The target is a recombinase domain-containing protein from the Parcubacteria group: MYKKPKNDDKYQWTNHVVGKMLYYRISESLVKRVVRFPKRTETGVAPDTIACMQSTGSKNRPSEVWTMYQSIGEKKKKIISAWRYPGVSKVGEPIPIPEEILNELTEL

The starting design is a minibinder of 71 residues: MSLEKIASKLIKKAEEKGRDDLIDLIFFIYNYIVRYERKEKKGGKGLSSREEKIYNEAKRLFKKLYKEFLQ

Here is the predicted structure of the unmutated complex.
């Protein structure tokens, strides 16, 4: 049974990210871990919008989990999106986009 | 107006409309446009066929959103 995250004083969950979490099988605790302990953080591409990630998988099958959030004041984060990338992104290169988001771009 | 400023305004409009899905989309579209323009600037014509298709589609969608929300 899928369990929706509850909003609190630190996290606001969007309906959009709930759908992404279901699709990519990303738990609430994993999103929070990525936000709290990111291995890589990308800022400055759009003001107040932050993308961060942690490595997942193994040496033989590396992958990454990403989340995007907006800061609300000093304490609260609005969680906009989350996704998995089957690979290793390189710092200084574009944030890799999952194939299914690419497909959404071409359908619009 | 700069691309960054346009993207910021588009994201604000999406926020006003409760369209978090568009915030996600605008972020990726902007990211692709900026990154591919940097790649062209540094090395000239270095985009692969797939990269060029994505770049053109990102620009098309960005213009569509601009016209819909900011004009």
């Amino acid at each position: 049974m899928y369990k929706k995250p509850k909003n609190d004083d630190k996290y606001q969950w969007t309906n959009h990210v709930v759908g992404k979490m279901l699709y990519y099988r990303i738990s609430e605790s994993l999103v929070k871990r990525v936000v709290r302990f990111p291995k890589r953080t990308e800022t400055g591409v759009a003001p107040d919008t932050i993308a961060c990630m942690q490595s997942t998988g193994s040496k033989n099958r590396p992958s990454e989990v990403w989340t995007m959030y907006q800061s609300i004041g000093e304490k609260k984060k609005k969680i906009i999106s989350a996704w998995r990338y089957p690979g290793v992104s390189k710092v200084g290169e574009p944030i890799p986009i999952p194939e299914e988001i690419l497909n959404e771009l071409t359908e619009l | 107006m700069s691309l960054e400023k346009i993207a910021s305004k588009l994201i604000k409009k999406a926020e006003e409309k409760g369209r978090d899905d568009l915030i996600d989309l605008i972020f990726f579209i902007y990211n692709y446009i900026v990154r591919y323009e940097r790649k062209e600037k540094k090395g000239g014509k270095g985009l692969s066929s797939r990269e060029e298709k994505i770049y053109n589609e990102a620009k098309r969608l960005f213009k569509k959103l601009y016209k819909e929300f900011l004009q």

The site combines a strand surface, carrying the target's Met68, Ile80, Ser81 and Trp83, with loops around Val45 and Ile95 and a helix bearing Ile101, Leu102 and Leu105. It is largely nonpolar, though the target's His16, Gln70 and Lys78 offer polar partners. The binder's second helix supplies most of the interface, with help from its first and third.

All structures and changes in binding described here are a computational model's predictions, and none is an experimental observation. Each candidate makes one substitution in the baseline, meaning the best design so far, and is compared with it.

Q: Asn31, on the binder's second helix, only grazes the target's Ile95. What happens with isoleucine in place of Asn31?

A: The candidate ranks worse, and the starting design remains the baseline. No bound arrangement is predicted with confidence, so there are no new contacts to explain the result. A nonpolar neighbor on the target does not guarantee that a nonpolar substitution will help.

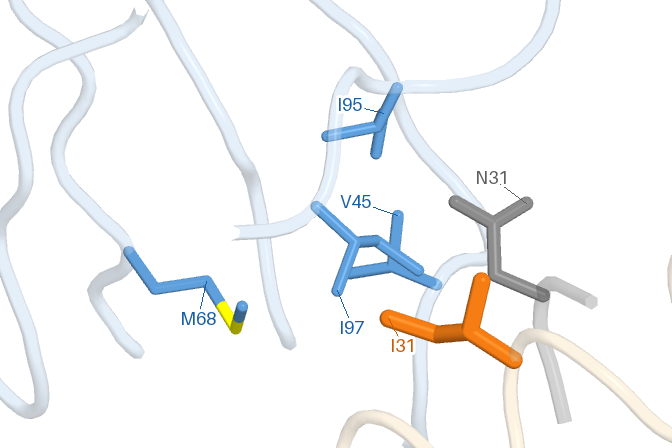
Isoleucine (orange) in place of the binder's Asn31 (gray), with the target's Val45, Met68, Ile95 and Ile97 in blue. Dashes in these pictures mark polar contacts in a single prediction; only those that persist from model to model count as bonds in the text.

Q: On the same helix, Phe28 rests against the target's Trp83, Ile97 and Ile101. How does histidine in place of Phe28 fare?

A: The predicted effect is positive, and His28 joins the baseline. It keeps the target's Trp83 and Ile101 as partners and trades Ile97 for Met68 and Pro98. Elsewhere, the binder's Leu25 now meets the target's Ile101, while its Asp24 comes near the target's similarly charged Glu100. A smaller, more polar ring may fit this spot better while still offering a flat face for packing.

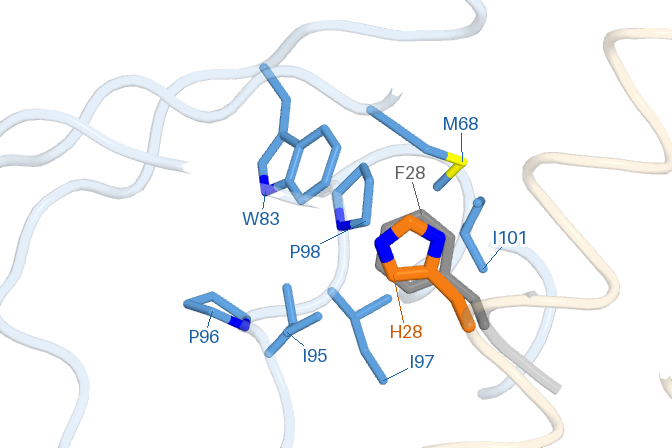
Histidine in place of Phe28, with the target's Met68, Trp83, Ile97, Pro98 and Ile101.

Q: Near the start of the second helix, the binder's Asp21 leans on the target's His16. What does serine in place of Asp21 do?

A: It ranks far worse, so Asp21 stays. The model cannot place this candidate reliably on the target. Serine is shorter and uncharged, and may lack the reach or the charge that suits a neighboring histidine.

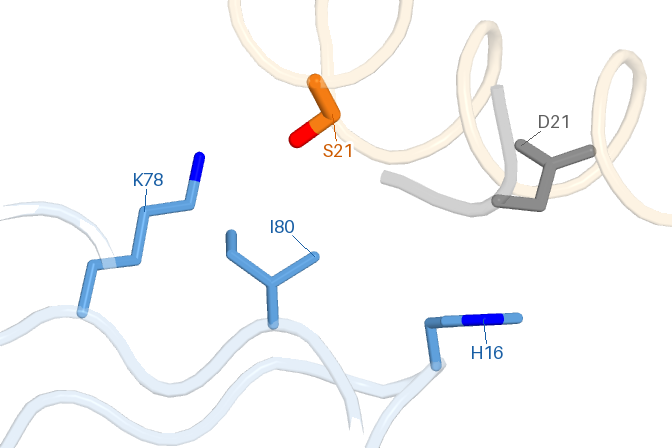
Serine in place of Asp21, overlaid on the earlier design's pose, with the target's His16, Lys78 and Ile80.

Q: The binder's Phe27, midway along the second helix, lies among the target's Thr49, Ala51, Met68 and Ile95. What about leucine in place of Phe27?

A: This is computed to be unfavorable, and Phe27 is kept. Leucine contacts the target's Val45, Thr49 and Met68 but misses Ala51 and Ile95, and the binder's Ile11 loses its contact with Val45. Although still nonpolar, leucine probably cannot span the pocket as the aromatic ring does.

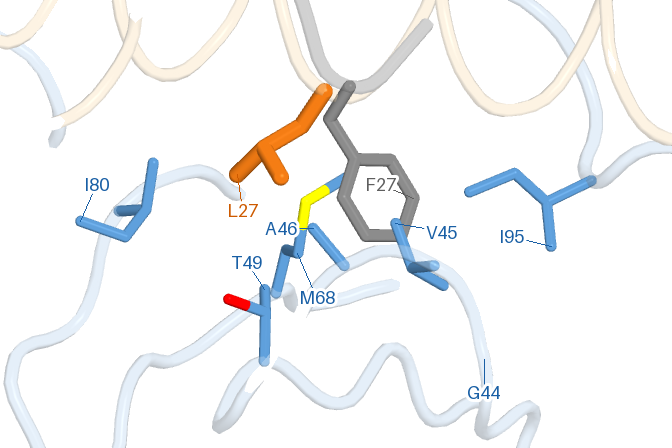
Leucine in place of Phe27, with the target's Val45, Thr49, Met68 and Ile95.

Q: Leu25, also on the binder's second helix, sits against Ile101 on the target's helix. What follows from glutamine in place of Leu25?

A: The predicted effect is strongly negative, and the baseline is unchanged. No dependable picture of the complex emerges. One plausible reason is that a polar amide gives up water here without finding a hydrogen-bond partner in return.

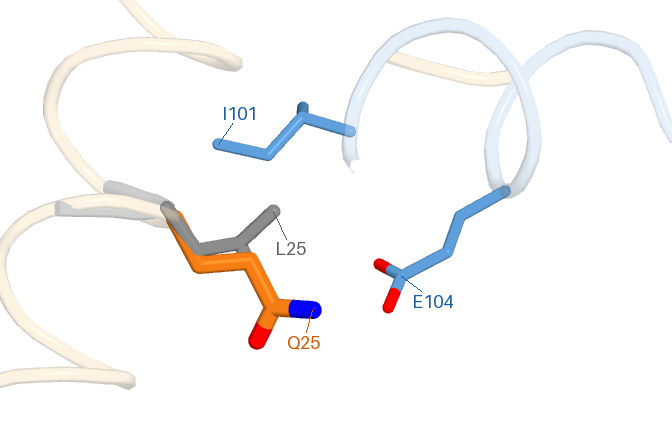
Glutamine in place of Leu25, overlaid on the earlier design's pose, with the target's Ile101 and Glu104.

Q: The binder's His28 nestles among the target's Met68, Trp83, Pro98 and Ile101. How does valine in place of His28 compare?

A: It ranks far worse, so histidine remains. The binding geometry becomes uncertain. Since phenylalanine and histidine both support a defined interface, this position seems to need the shape and reach of a ring. Valine is short and branches next to the backbone, which also suits helices poorly.

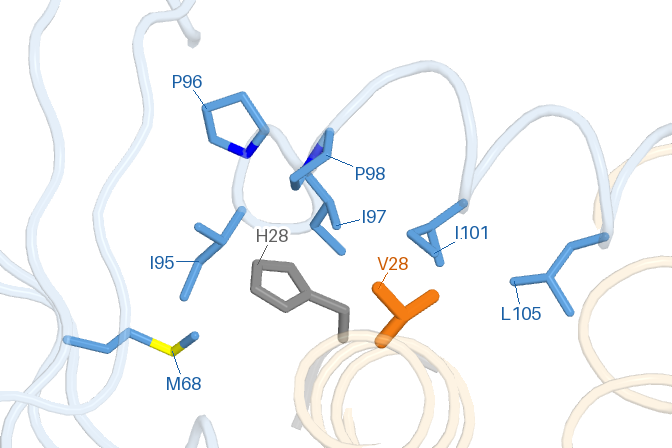
Valine in place of His28, with the target's Met68, Ile97, Pro98 and Ile101.

Q: On the binder's first helix, Ser8 brushes the target's Val45 and Ala46. What is the effect of glycine in place of Ser8?

A: The predicted effect is about neutral, and Ser8 is retained. Glycine makes the same faint contacts, while the binder's Leu25 slips off the target's Ile101. The serine side chain appears to contribute little in this baseline.

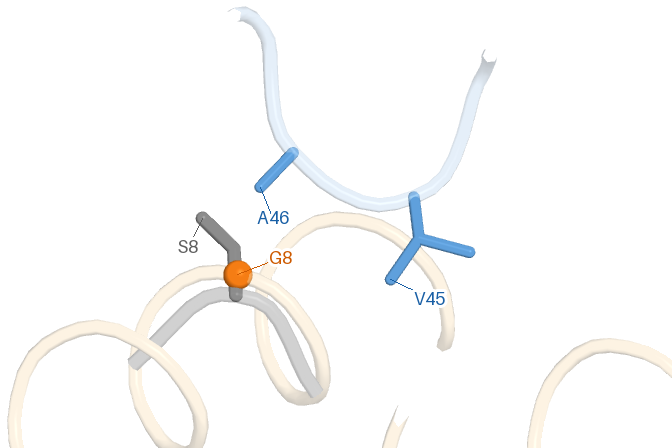
Glycine in place of Ser8, with the target's Val45 and Ala46.

Q: In the current baseline, the binder's Asn31 just reaches the target's Pro94. Where does valine in place of Asn31 rank?

A: It ranks about the same and is not carried forward. Valine settles against the target's Pro94 and Ile95, but the binder's Leu25 and Phe27 lose the target's Ile101 and Ala51, respectively. The gains and losses may cancel. Neither branched nonpolar residue improves on asparagine here, though isoleucine was judged against a different baseline.

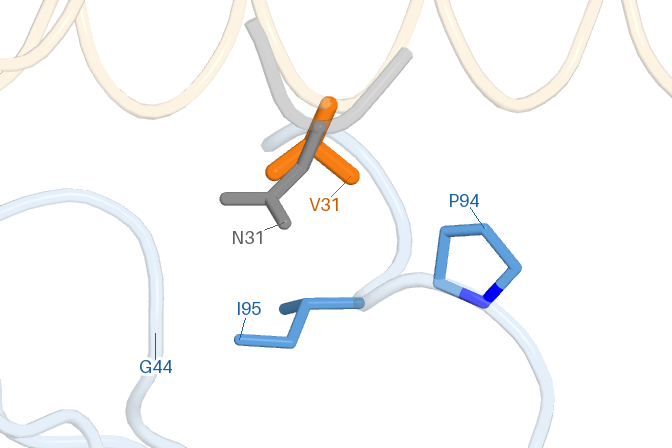
Valine in place of Asn31, with the target's Gly44, Pro94 and Ile95.

Q: Glu57, on the binder's third helix, lies against the target's Leu105. What comes of valine in place of Glu57?

A: The substitution is computed to be roughly neutral, so Glu57 stays. Valine contacts both Leu105 and Leu108 of the target. The binder's Asp24 moves clear of the target's Glu100, but its Leu25 parts from the target's Ile101. Nonpolar contact seems to be redistributed with little net benefit.

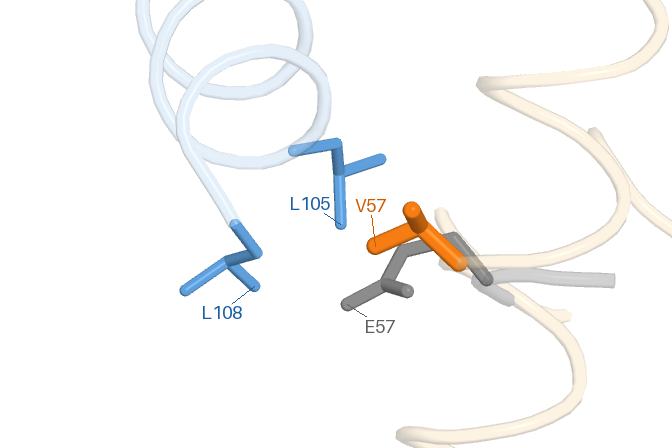
Valine in place of Glu57, with the target's Leu105 and Leu108.

Q: Next along the binder, Ala58 makes only glancing contact with the target's Leu105. What happens with lysine in place of Ala58?

A: This is computed to be highly unfavorable, and alanine is kept. The model settles on no convincing complex. A long, charged side chain may crowd the target's nonpolar helix face, or disturb the packing of the binder's own helices.

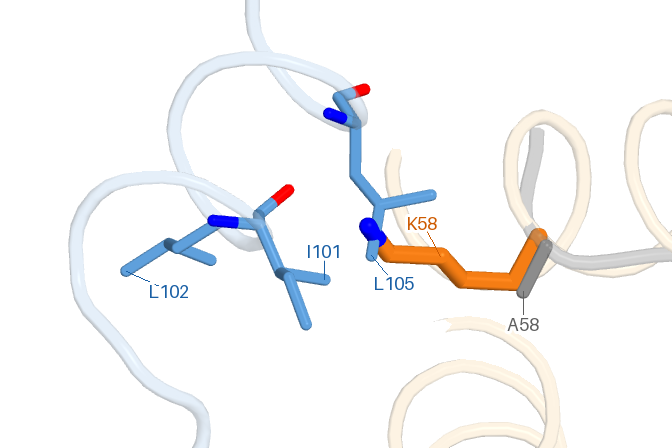
Lysine in place of Ala58, overlaid on the earlier design's pose, with the target's Ile101, Leu102 and Leu105.

Q: Early in the first helix, the binder's Glu4 skims the target's Gly44 and Val45. How does lysine in place of Glu4 fare?

A: The ranking hardly moves, and the baseline stands. Lysine lightly touches the target's Val45, and the binder's Leu25 again loses the target's Ile101. Reversing the charge probably matters little at a peripheral position facing uncharged residues.

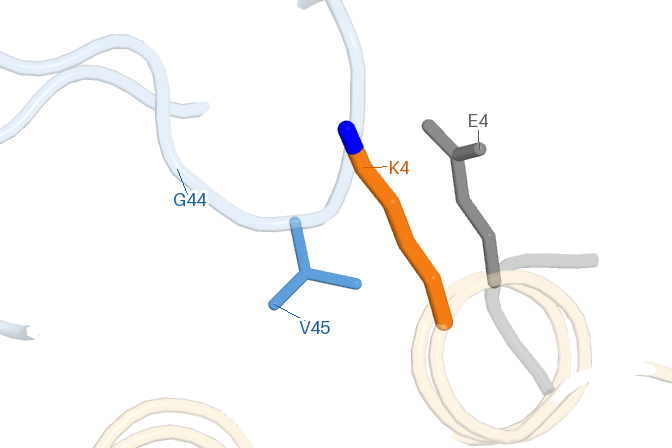
Lysine in place of Glu4, with the target's Gly44 and Val45.

Q: Recall that the binder's Phe27 fills the space among the target's Thr49, Ala51, Met68 and Ile95. What does glutamate in place of Phe27 do?

A: The candidate ranks far worse and is set aside. It has no trustworthy bound position. Glutamate likely sacrifices the ring's packing and also brings a charge into a mostly nonpolar pocket, which would explain why it costs more than leucine.

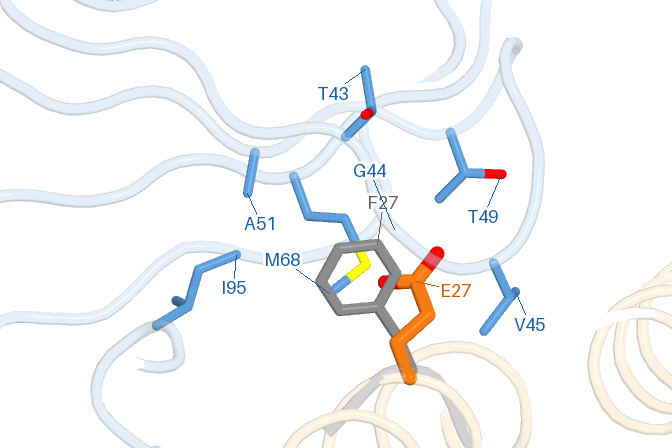
Glutamate in place of Phe27, overlaid on the earlier design's pose, with the target's Thr49, Ala51, Met68 and Ile95.

Q: Lys53, on the binder's third helix, has no consistent contact with the target. What about isoleucine in place of Lys53?

A: The predicted effect is negligible, and Lys53 remains. Isoleucine just grazes the target's Leu105. The binder's Tyr32 picks up the target's Leu102, while its Leu25 lets go of the target's Ile101. This position may be too far out for a nonpolar side chain to bury much surface.

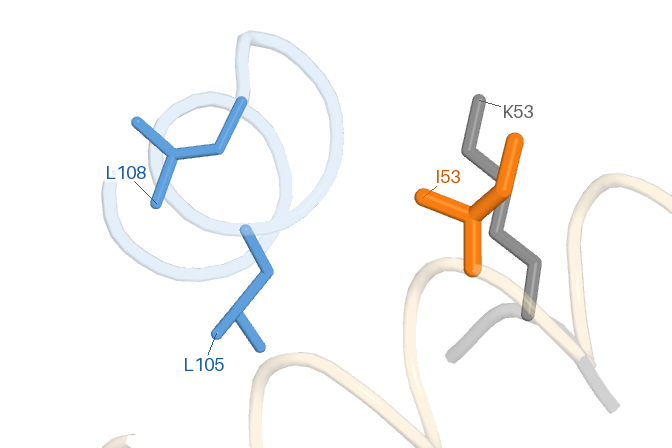
Isoleucine in place of Lys53, with the target's Leu105 and Leu108.

Q: The binder's Asp21 still rests on the target's His16. How does asparagine in place of Asp21 compare?

A: It ranks worse, so aspartate is retained. Asparagine keeps the His16 contact, the binder's Leu61 takes over from Glu57 against the target's Leu105, and its Asp24 moves away from the target's Glu100. Taken with serine, this suggests that the negative charge matters, and that preserving the shape only limits the damage.

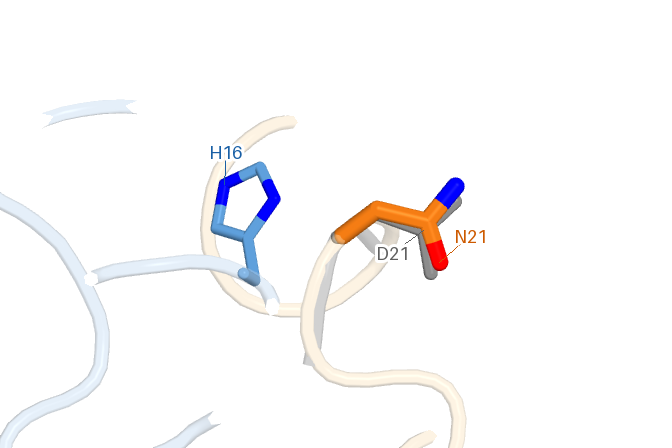
Asparagine in place of Asp21, with the target's His16.

Q: Ile11, on the binder's first helix, presses on Val45 in the target's loop. What follows from alanine in place of Ile11?

A: The substitution is computed to be favorable, and Ala11 enters the baseline. Alanine contacts both Val45 and Ala46 of the target, and the binder's Ser8 gains a hydrogen bond to the Val45 backbone. The binder's Phe27 trades the target's Thr49 for Trp83, while its Leu25 and Asp24 draw away from the target's Ile101 and Glu100. The smaller side chain probably lets the helix sit closer to the loop.

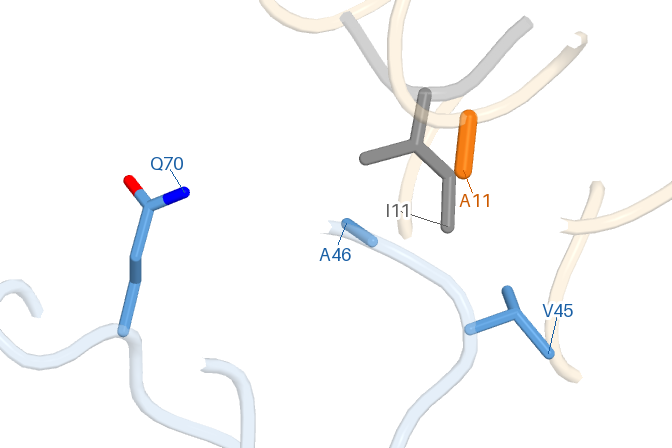
Alanine in place of Ile11, with the target's Val45, Ala46 and Gln70.

Q: From the second helix, the binder's Asp24 touches the target's His16 and Ser81 and forms hydrogen bonds with both. Where does threonine in place of Asp24 rank?

A: It ranks far worse, and Asp24 stays. Threonine still touches both residues but exchanges those hydrogen bonds for one to the backbone of the target's Ile80. The bond between the binder's Glu15 and the target's Gln70 also disappears. The carboxylate appears to anchor a polar network that a hydroxyl cannot sustain.

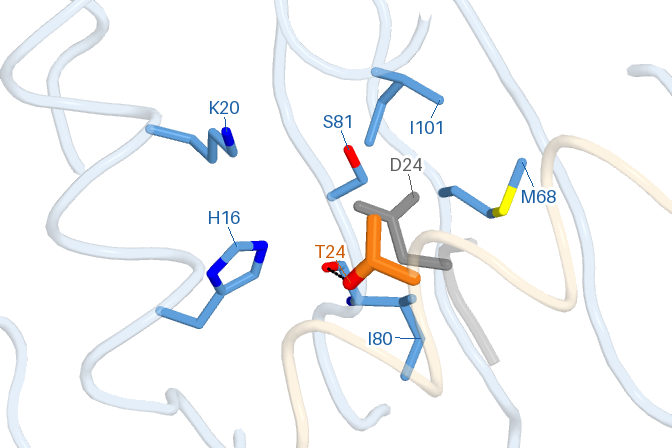
Threonine in place of Asp24, with the target's His16, Ile80 and Ser81.

Q: Arg50, on the binder's third helix, forms a salt bridge with the target's Glu99. What is the effect of tyrosine in place of Arg50?

A: The predicted effect is strongly positive, and Tyr50 is carried forward. The salt bridge gives way to packing against the target's Thr106. Meanwhile the binder's Phe27 loses the target's Trp83, and its Asp24 is again near the target's Glu100. A ring lying on the target's helix may be worth more than a flexible ion pair, though the contacts do not fully explain so large a gain.

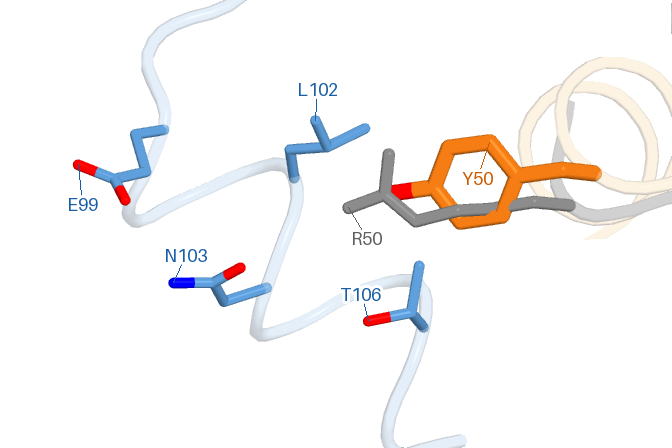
Tyrosine in place of Arg50, with the target's Glu99, Leu102, Asn103 and Thr106.

The best design overall combines Ala11, His28 and Tyr50, ranks far better than the start, and has a confidently predicted interface: MSLEKIASKLAKKAEEKGRDDLIDLIFHIYNYIVRYERKEKKGGKGLSSYEEKIYNEAKRLFKKLYKEFLQ

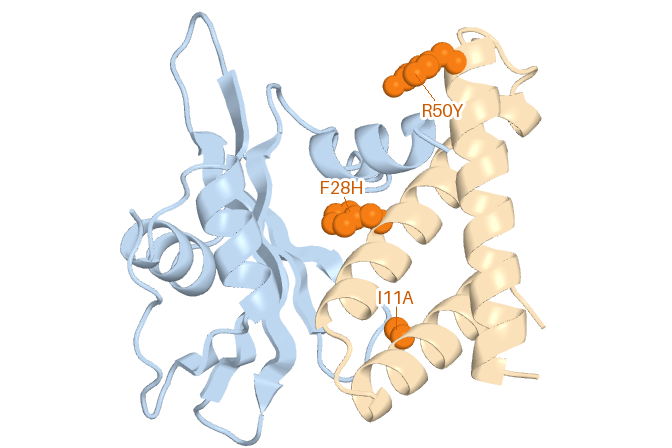
The whole final complex, with the target pale blue, the binder pale orange and side chains that differ from the start as orange spheres.

So what does this target want from a binder? The predictions favor an interface carried by the second helix, with rings at its center: phenylalanine at binder position 27 against the target's Ala51, Met68 and Ile95, and histidine at 28 against the target's Trp83, Pro98 and Ile101. They also favor aspartate at binder positions 21 and 24 beside the target's His16, with Asp24 bonding to the target's Ser81 as well. On the flanking helices, they prefer a small alanine at 11 against the target's Val45 loop and tyrosine at 50 against the target's Thr106.

The same predictions argue against losing either ring or either aspartate, and against putting glutamine at binder position 25 or lysine at 58. The substitutions tried at 4, 8, 53 and 57 make little difference, and branched nonpolar residues at 31 are neutral or harmful. Adding hydrophobic side chains is therefore not enough in itself: the computed gains seem to come from matching each side chain's size and shape to the patch of target it faces.